Biochemist: The target is the Tat pathway signal sequence domain protein from Rubellimicrobium thermophilum: MVRRAACFAALAMMAGLPAAGEEPAAGRLRLELNRLDQQDGACRLTFVAENGISAIAGLTLETVIFDRAGQVAALNLFDLGELPAGRMRVRQFDVPEVECGTIGQVLVNGVAACAGEGLTVPDCTAALEVTTTVEGVEVMQ

The starting design is an 88-residue minibinder: MDEELYEALFEFLERNFGVTELRMRFFKAGTYVYLPLRIRYPDGSIAFVVIDADTGDAYFRNRGRSGSAEREMVRELRRIVRRYLRRQ

The predicted pose of the binder on its target:
Amino acid sequence: MVRRAACFAALAMMAGLPAAGEEPAAGRLRLELNRLDQQDGACRLTFVAENGISAIAGLTLETVIFDRAGQVAALNLFDLGELPAGRMRVRQFDVPEVECGTIGQVLVNGVAACAGEGLTVPDCTAALEVTTTVEGVEVMQ
Amino acid sequence: MDEELYEALFEFLERNFGVTELRMRFFKAGTYVYLPLRIRYPDGSIAFVVIDADTGDAYFRNRGRSGSAEREMVRELRRIVRRYLRRQ
Repeated sequence: MVRRAACFAALAMMAGLPAAGEEPAAGRLRLELNRLDQQDGACRLTFVAENGISAIAGLTLETVIFDRAGQVAALNLFDLGELPAGRMRVRQFDVPEVECGTIGQVLVNGVAACAGEGLTVPDCTAALEVTTTVEGVEVMQ
Repeated sequence: MDEELYEALFEFLERNFGVTELRMRFFKAGTYVYLPLRIRYPDGSIAFVVIDADTGDAYFRNRGRSGSAEREMVRELRRIVRRYLRRQ
């Protein structure tokens, strides 16, 4: 009898529904620089995007990469593409002629494009939240 | 921050390129000071310019606009910024 109540984990699904954590994080568009991988002639940046706003049909970000001395190493427009509402997506970008070990700071200067029903660039800009897990690198907006 | 610089840059961009929006701010990286600019054209596209506030060197990025007009735009933006900073 008790074992069937444990297998009655339908309540665990309800308890999983306080996955209030499954709800988008309060209207945030979270962007995490998750890893750098040295490629031949480029540094590959891996971003994890978690879309806590409505569905985005296309997102493009303005970024500046600075070396450890603070000099501009690269200026990029990163096209993250489609980001479904409430979902996580991984996007990778190769930045040519940059060695991963020289990167000191990454500035996400703003949103260059944000396409979606009822979305504007200001909406996406206000929602944007940037972080990193890469040691020795700062990501800022 | 500096309304005089903003107005000079925006007047040039609006008059010569029809720019509908300019965002600017000073940004410090290490010991360097930069002026990142975001420029919106009438068709909604964005140009992104970063100007070194000390040297006037400029970096330009736009996905879909590149040519002699944009190079001249960047040169003039540099000139305006350098003129303003010399007065500081």

How does it sit?

Structural biologist: All structures and binding outcomes here are computed, not measured. The binder lays four strands against the target. Its F48 rests among target E62, T63, V64, L75 and N109, while its F27, A29, Y32 and Y34 cover target F66 and the loop from A69 to V72. Binder R38 and R63 form salt bridges with target E62 and D79, respectively.

Biochemist: True or false: T31E+Y59M would cost the binder some binding.

Structural biologist: True, predicted binding falls. Binder position 31 grazes target A69 either way, and M59 keeps the tyrosine's contact with target V72 while adding L75. Binder R63 loses its salt bridge to target D79, which may contribute. The start remains the running best.

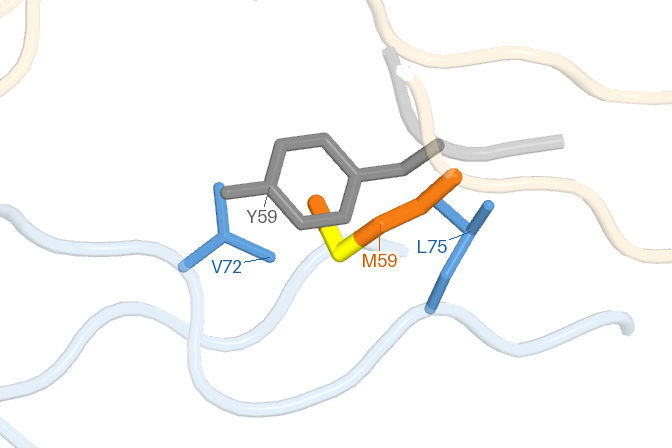
Y59M beside target V72 and L75, with the old side chain gray, the new one orange and target residues blue. Dashes in these pictures mark polar contacts in a single prediction; the text goes by what most predictions agree on, which may be fewer bonds.

Biochemist: How does Y34K+R61Y alter recognition of the target?

Structural biologist: Predicted recognition worsens sharply, with no reliable placement. Binder Y34 had packed against target F66 and V72 and hydrogen-bonded to the G70 and V72 backbone, while binder R61 lay on target L75 and L77. Lysine probably cannot replace that ring, though either mutation could be responsible.

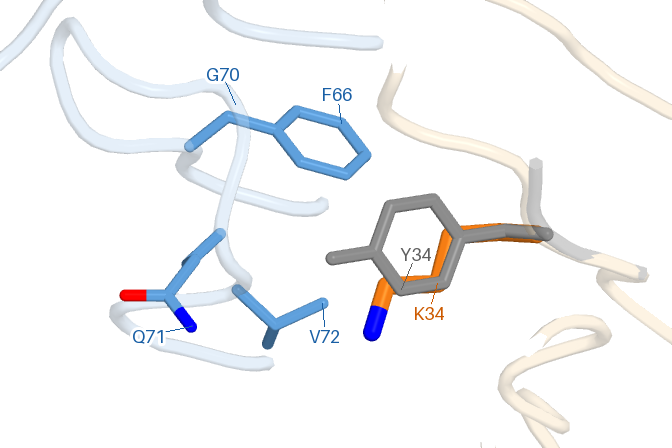
Y34K, overlaid on the earlier pose, near target F66, G70 and V72.

Biochemist: Say whether Y32N+F48Y raises binding.

Structural biologist: It doesn't; modelled binding drops steeply, and the pose is uncertain. Binder Y32 had covered target A69 to Q71, and asparagine offers less surface. Tyrosine at binder position 48 adds a hydroxyl that may fit poorly near target V64 and L75.

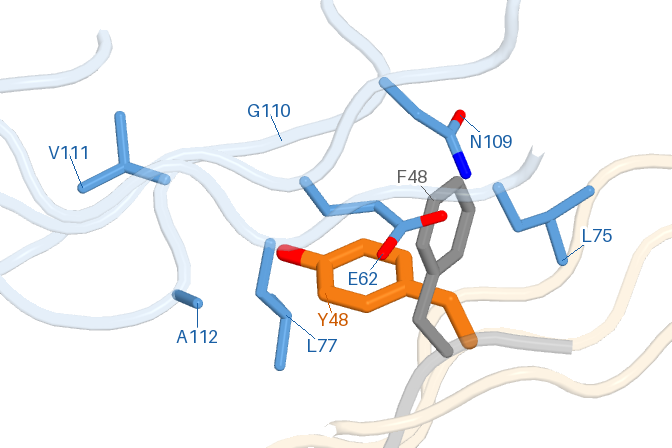
F48Y among target E62, L75, L77 and N109.

Biochemist: Tell me what Y34W+R40I does to affinity.

Structural biologist: It greatly lowers predicted affinity. Binder W34 still meets target F66 and V72 and bonds to the G70 backbone, but the V72 hydrogen bond goes, suggesting tyrosine fits this loop better. Binder position 40 loses a faint touch on target V121, and binder R23 and R63 lose their links to target N109 and D79.

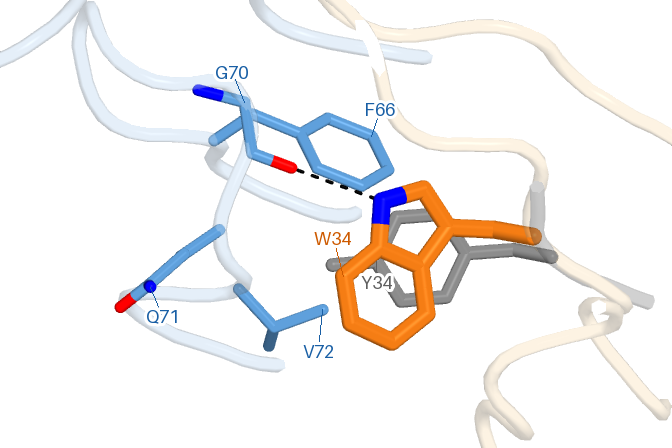
Y34W beside target F66, G70, Q71 and V72.

Biochemist: Briefly, what is the expected effect of G30Q+F48S?

Structural biologist: It is expected to diminish binding greatly, and no dependable pose emerges. Binder G30 only brushed target A69 and G70, whereas binder F48 filled the space by target V64 and L75. A small, polar serine would presumably leave that hydrophobic surface uncovered.

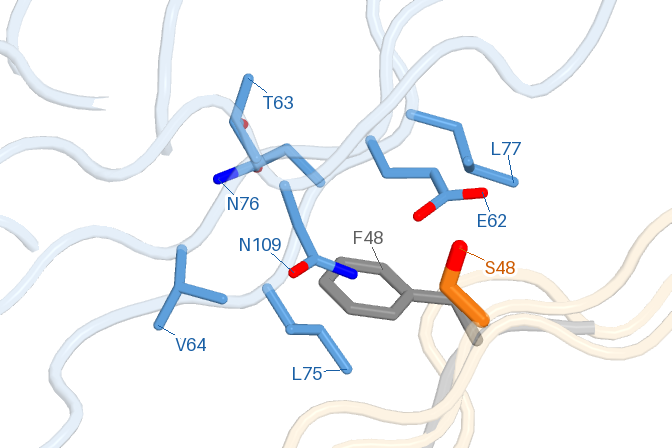
F48S, overlaid on the earlier pose, near target E62, V64 and L75.

Biochemist: Quick question: does R38G+Y59M make it bind better?

Structural biologist: Yes, predicted binding goes up, and this becomes the running best. The binder's flexible, nonpolar M59 again reaches target L75 as well as V72. Yet binder G38 gives up the salt bridge to target E62, and binder R23 and R25 lose hydrogen bonds to target N109, so the contacts don't readily explain the gain. Y59M also appeared in a losing variant, and neither mutation is tested alone.

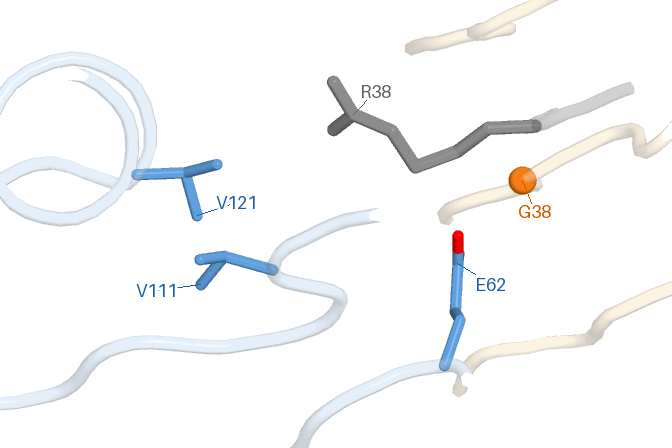
R38G near target E62, V111 and V121.

Biochemist: True or false: adding Y34E+R40A to that design would cost binding.

Structural biologist: True, the predicted loss is large, and the binder cannot be placed with confidence. Glutamate puts a charge where binder Y34 met hydrophobic target F66 and V72, a likely mismatch. Alanine also removes the binder's R40 side chain, which in the running best bonds to the target's A112 backbone.

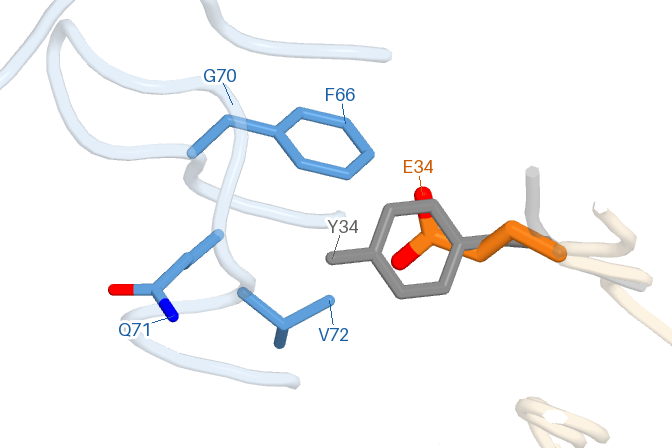
Y34E, overlaid on the earlier pose, near target F66, G70 and V72.

Biochemist: How does G30A+I46R alter recognition?

Structural biologist: Modelled recognition becomes far worse, without a trustworthy pose. Binder I46 had nestled against target T60, L77 and A112, where a long, charged arginine may be hard to accommodate. Losing glycine could also strain the binder's loop at position 30.

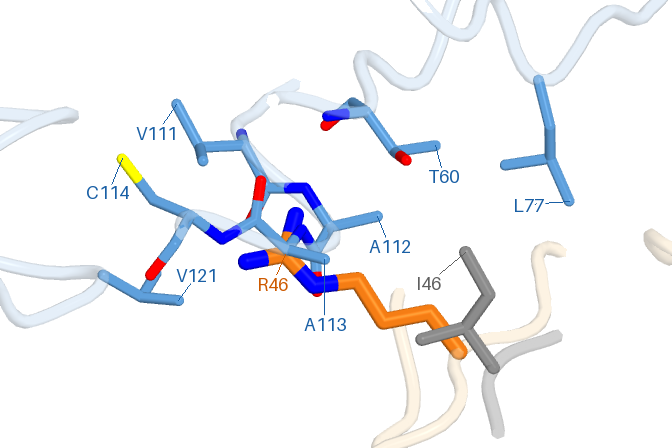
I46R, overlaid on the earlier pose, near target T60, L77 and A112.

Biochemist: Say whether A29P+F48H raises binding.

Structural biologist: It doesn't; predicted binding is much lower, and the new contacts are uncertain. Binder A29 had sat against target F66 and G70, and proline, lacking a backbone amide hydrogen, may disturb its strand. Histidine keeps a ring at binder position 48, but perhaps too polar a ring for target V64, L75 and L77.

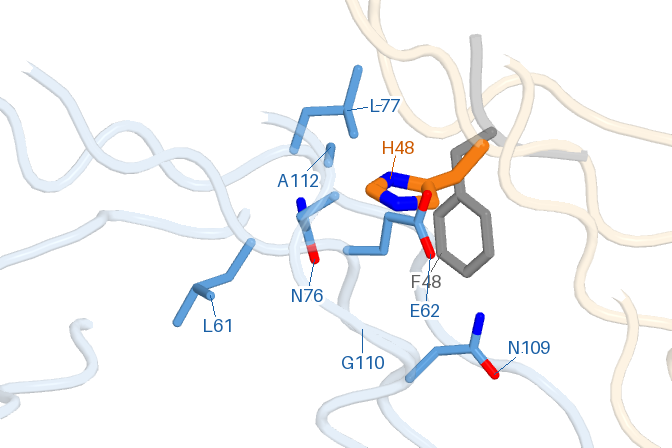
F48H, overlaid on the earlier pose, near target E62, L77 and N109.

Biochemist: Tell me what R25Q+G30A does to affinity.

Structural biologist: It lowers computed affinity a great deal, leaving no convincing pose. Binder R25 only skimmed target L107, N109 and Q141, and binder G30 was similarly peripheral, so contacts explain little. Both variants carrying G30A fare badly, hinting that the binder's loop needs glycine's backbone freedom.

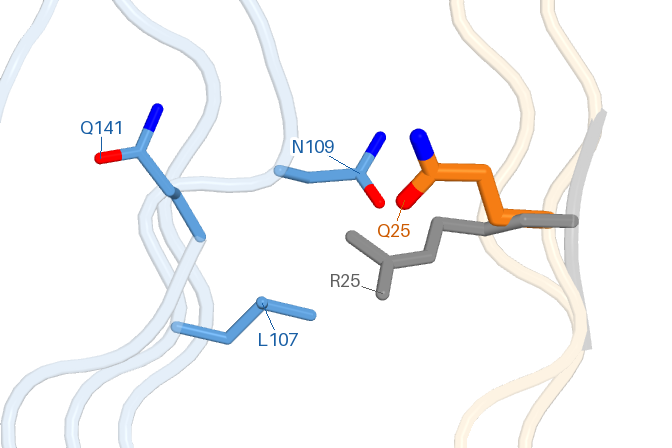
R25Q, overlaid on the earlier pose, near target L107, N109 and Q141.

Biochemist: What effect should I expect from F48Y+R61G?

Structural biologist: Binding is expected to diminish greatly. Binder Y48 gains a hydrogen bond to the target's T63 backbone, but its packing shrinks to target E62 and L75. Binder G61 loses arginine's packing on target L75 and L77 and its bond to the L75 backbone, and binder I46 also leaves that L77. A new bond from binder R25 to target Q141 apparently cannot compensate.

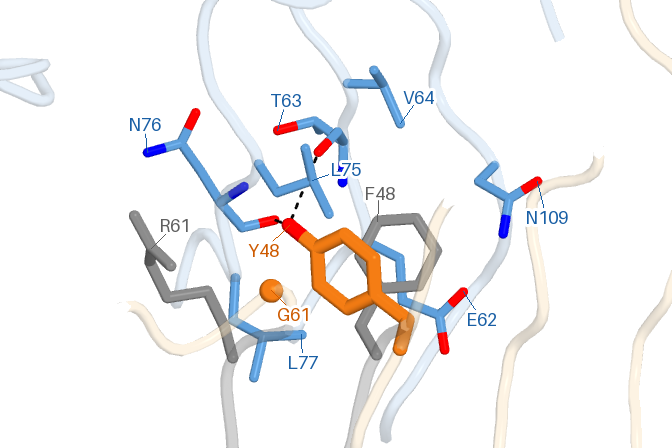
F48Y+R61G beside target E62, T63, L75 and L77.

Biochemist: Does Y32N+F48L make it bind better?

Structural biologist: No, it is predicted to bind far worse. Binder N32 trades packing on target G70 and Q71, and a Q71 hydrogen bond, for a bond to the G70 backbone. Binder L48 retains only target L75. Although binder V50 now reaches target V64, this suggests that hydrophobicity without phenylalanine's broad ring is insufficient.

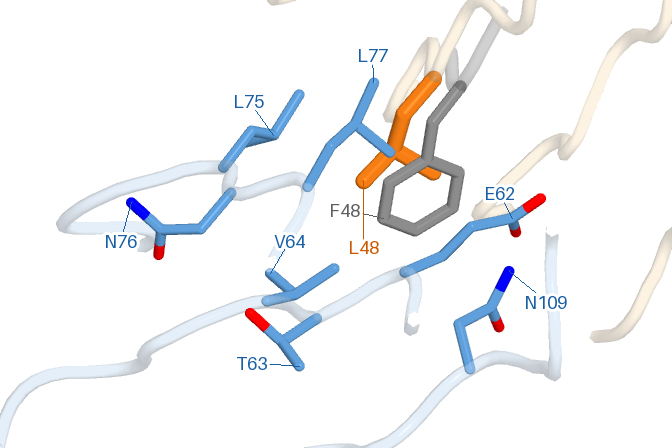
F48L among target E62, V64, L75 and L77.

Biochemist: True or false: A47H+R61E would cost some binding.

Structural biologist: True, much of the modelled binding is lost. Binder position 47 gives up a marginal contact with target E62. Binder E61 scarcely reaches target L75, losing arginine's backbone bond and leucine packing. Glutamate is shorter and cannot donate that hydrogen bond, which plausibly matters.

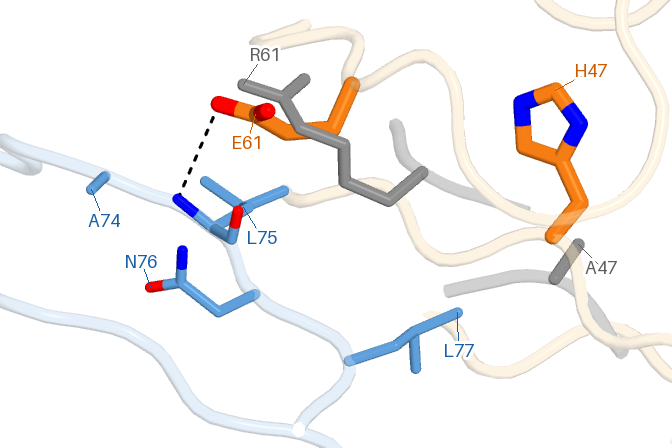
R61E+A47H with target A74, L75, N76 and L77.

Biochemist: How does F27L+F48S alter recognition?

Structural biologist: Predicted recognition deteriorates badly, and the binder's position is unresolved. Binder F27 had covered target F66, L107 and M140, and binder F48 the patch around target V64. Removing both rings probably strips away too much packing.

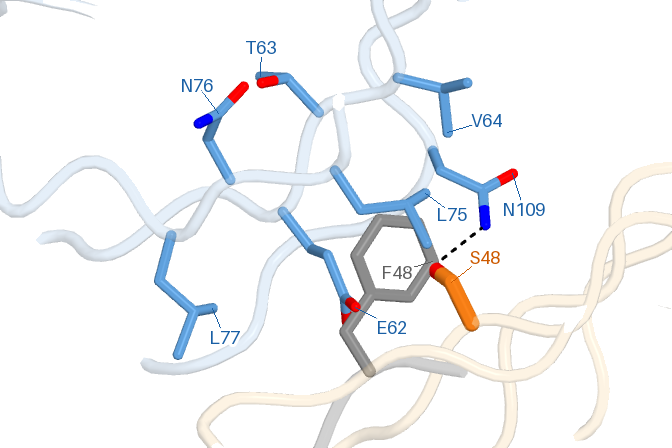
F48S among target E62, V64, L75 and N109.

Biochemist: Say whether F27Y+P36I raises binding.

Structural biologist: It does in the prediction, and both mutations join the running best. Binder Y27 keeps the ring against target F66 and L107, gives up M140, and adds packing and a hydrogen bond with target Q105. Binder I36 only grazes target L107 and N109, where proline packed against N109, but isoleucine generally suits a strand better. Either change could supply the gain.

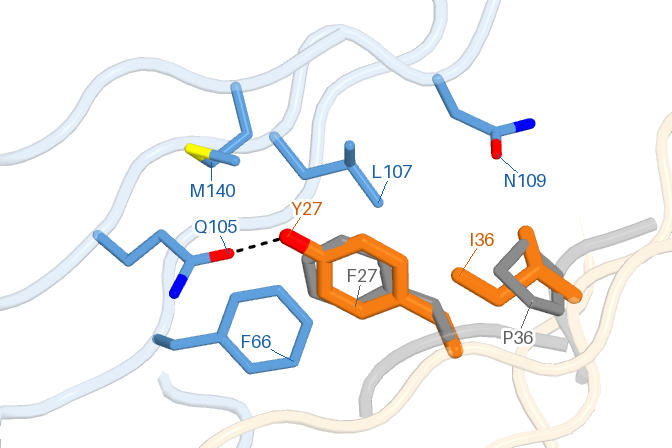
F27Y+P36I beside target F66, Q105, L107, N109 and M140.

Biochemist: Tell me what E14S+N62S does to affinity.

Structural biologist: It leaves predicted affinity about the same, so neither mutation is kept. Binder position 14, on a helix, has no persistent target contact before or after, and binder position 62 merely brushes target L77 with either side chain.

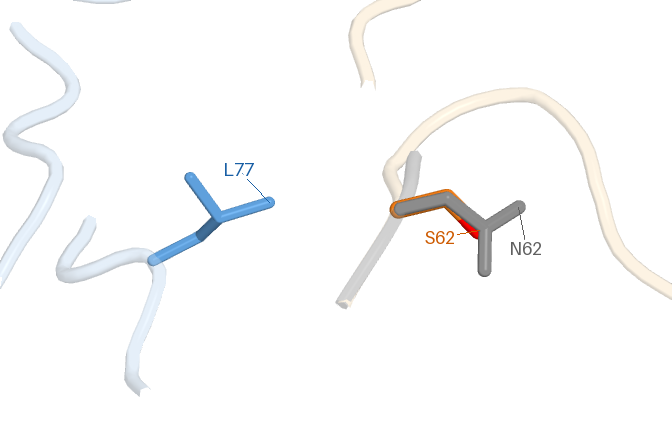
N62S near target L77.

Biochemist: What is the expected effect of R25S+F48A?

Structural biologist: It is expected to weaken binding severely. Binder S25 preserves a hydrogen bond to target N109, but binder A48 holds only target E62 and L75, losing T63, V64, L77 and N109. Binder Y27 also stops packing against target Q105. The missing ring seems the likelier cause, despite new contacts from binder I36 and M59 to target N109 and A74.

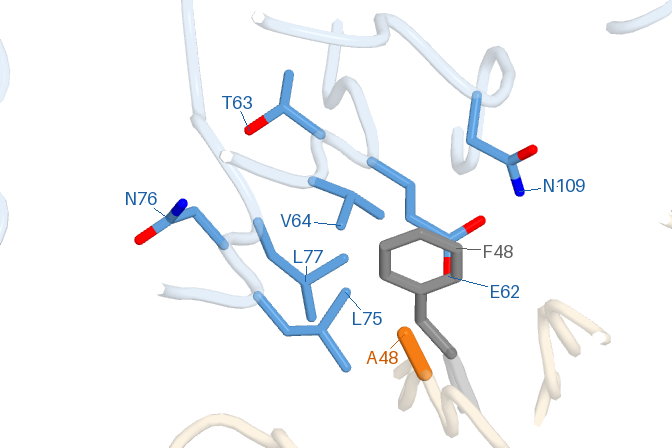
F48A among target E62, V64, L75 and N109.

Biochemist: Which design comes out best overall?

Structural biologist: The one carrying F27Y+P36I+R38G+Y59M, with a confidently modelled interface and far better predicted binding than the start: MDEELYEALFEFLERNFGVTELRMRFYKAGTYVYLILGIRYPDGSIAFVVIDADTGDAMFRNRGRSGSAEREMVRELRRIVRRYLRRQ

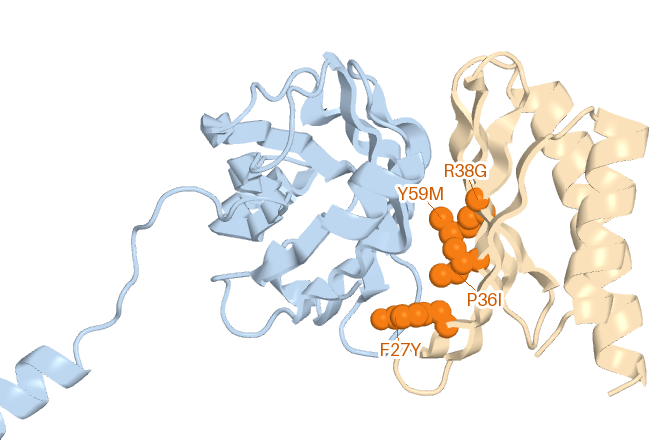
The final complex, with the target pale blue, the binder pale orange and side chains that differ from the start as orange spheres.

Biochemist: So what does this target want from a binder?

Structural biologist: The predictions favor broad hydrophobic packing edged with hydrogen bonds. That means phenylalanine at binder position 48 over target V64, L75 and L77, tyrosine at binder 34 against target F66 and the G70 and V72 backbone, and arginine at binder 61 along target L75 and L77. They also favor keeping binder Y32 on the target's loop and binder I46 by target L77. The gains come with binder Y27 reaching target Q105, paired with binder I36, and binder M59 spanning target V72 and L75, paired with binder G38, so the original salt bridge at that position appears dispensable.

On the binder, they disfavor smaller or more polar residues at 48, charge or extra bulk at 34, replacing R61, and possibly replacing G30. Because every mutation comes with a partner, each preference remains an inference, best supported where different replacements point the same way.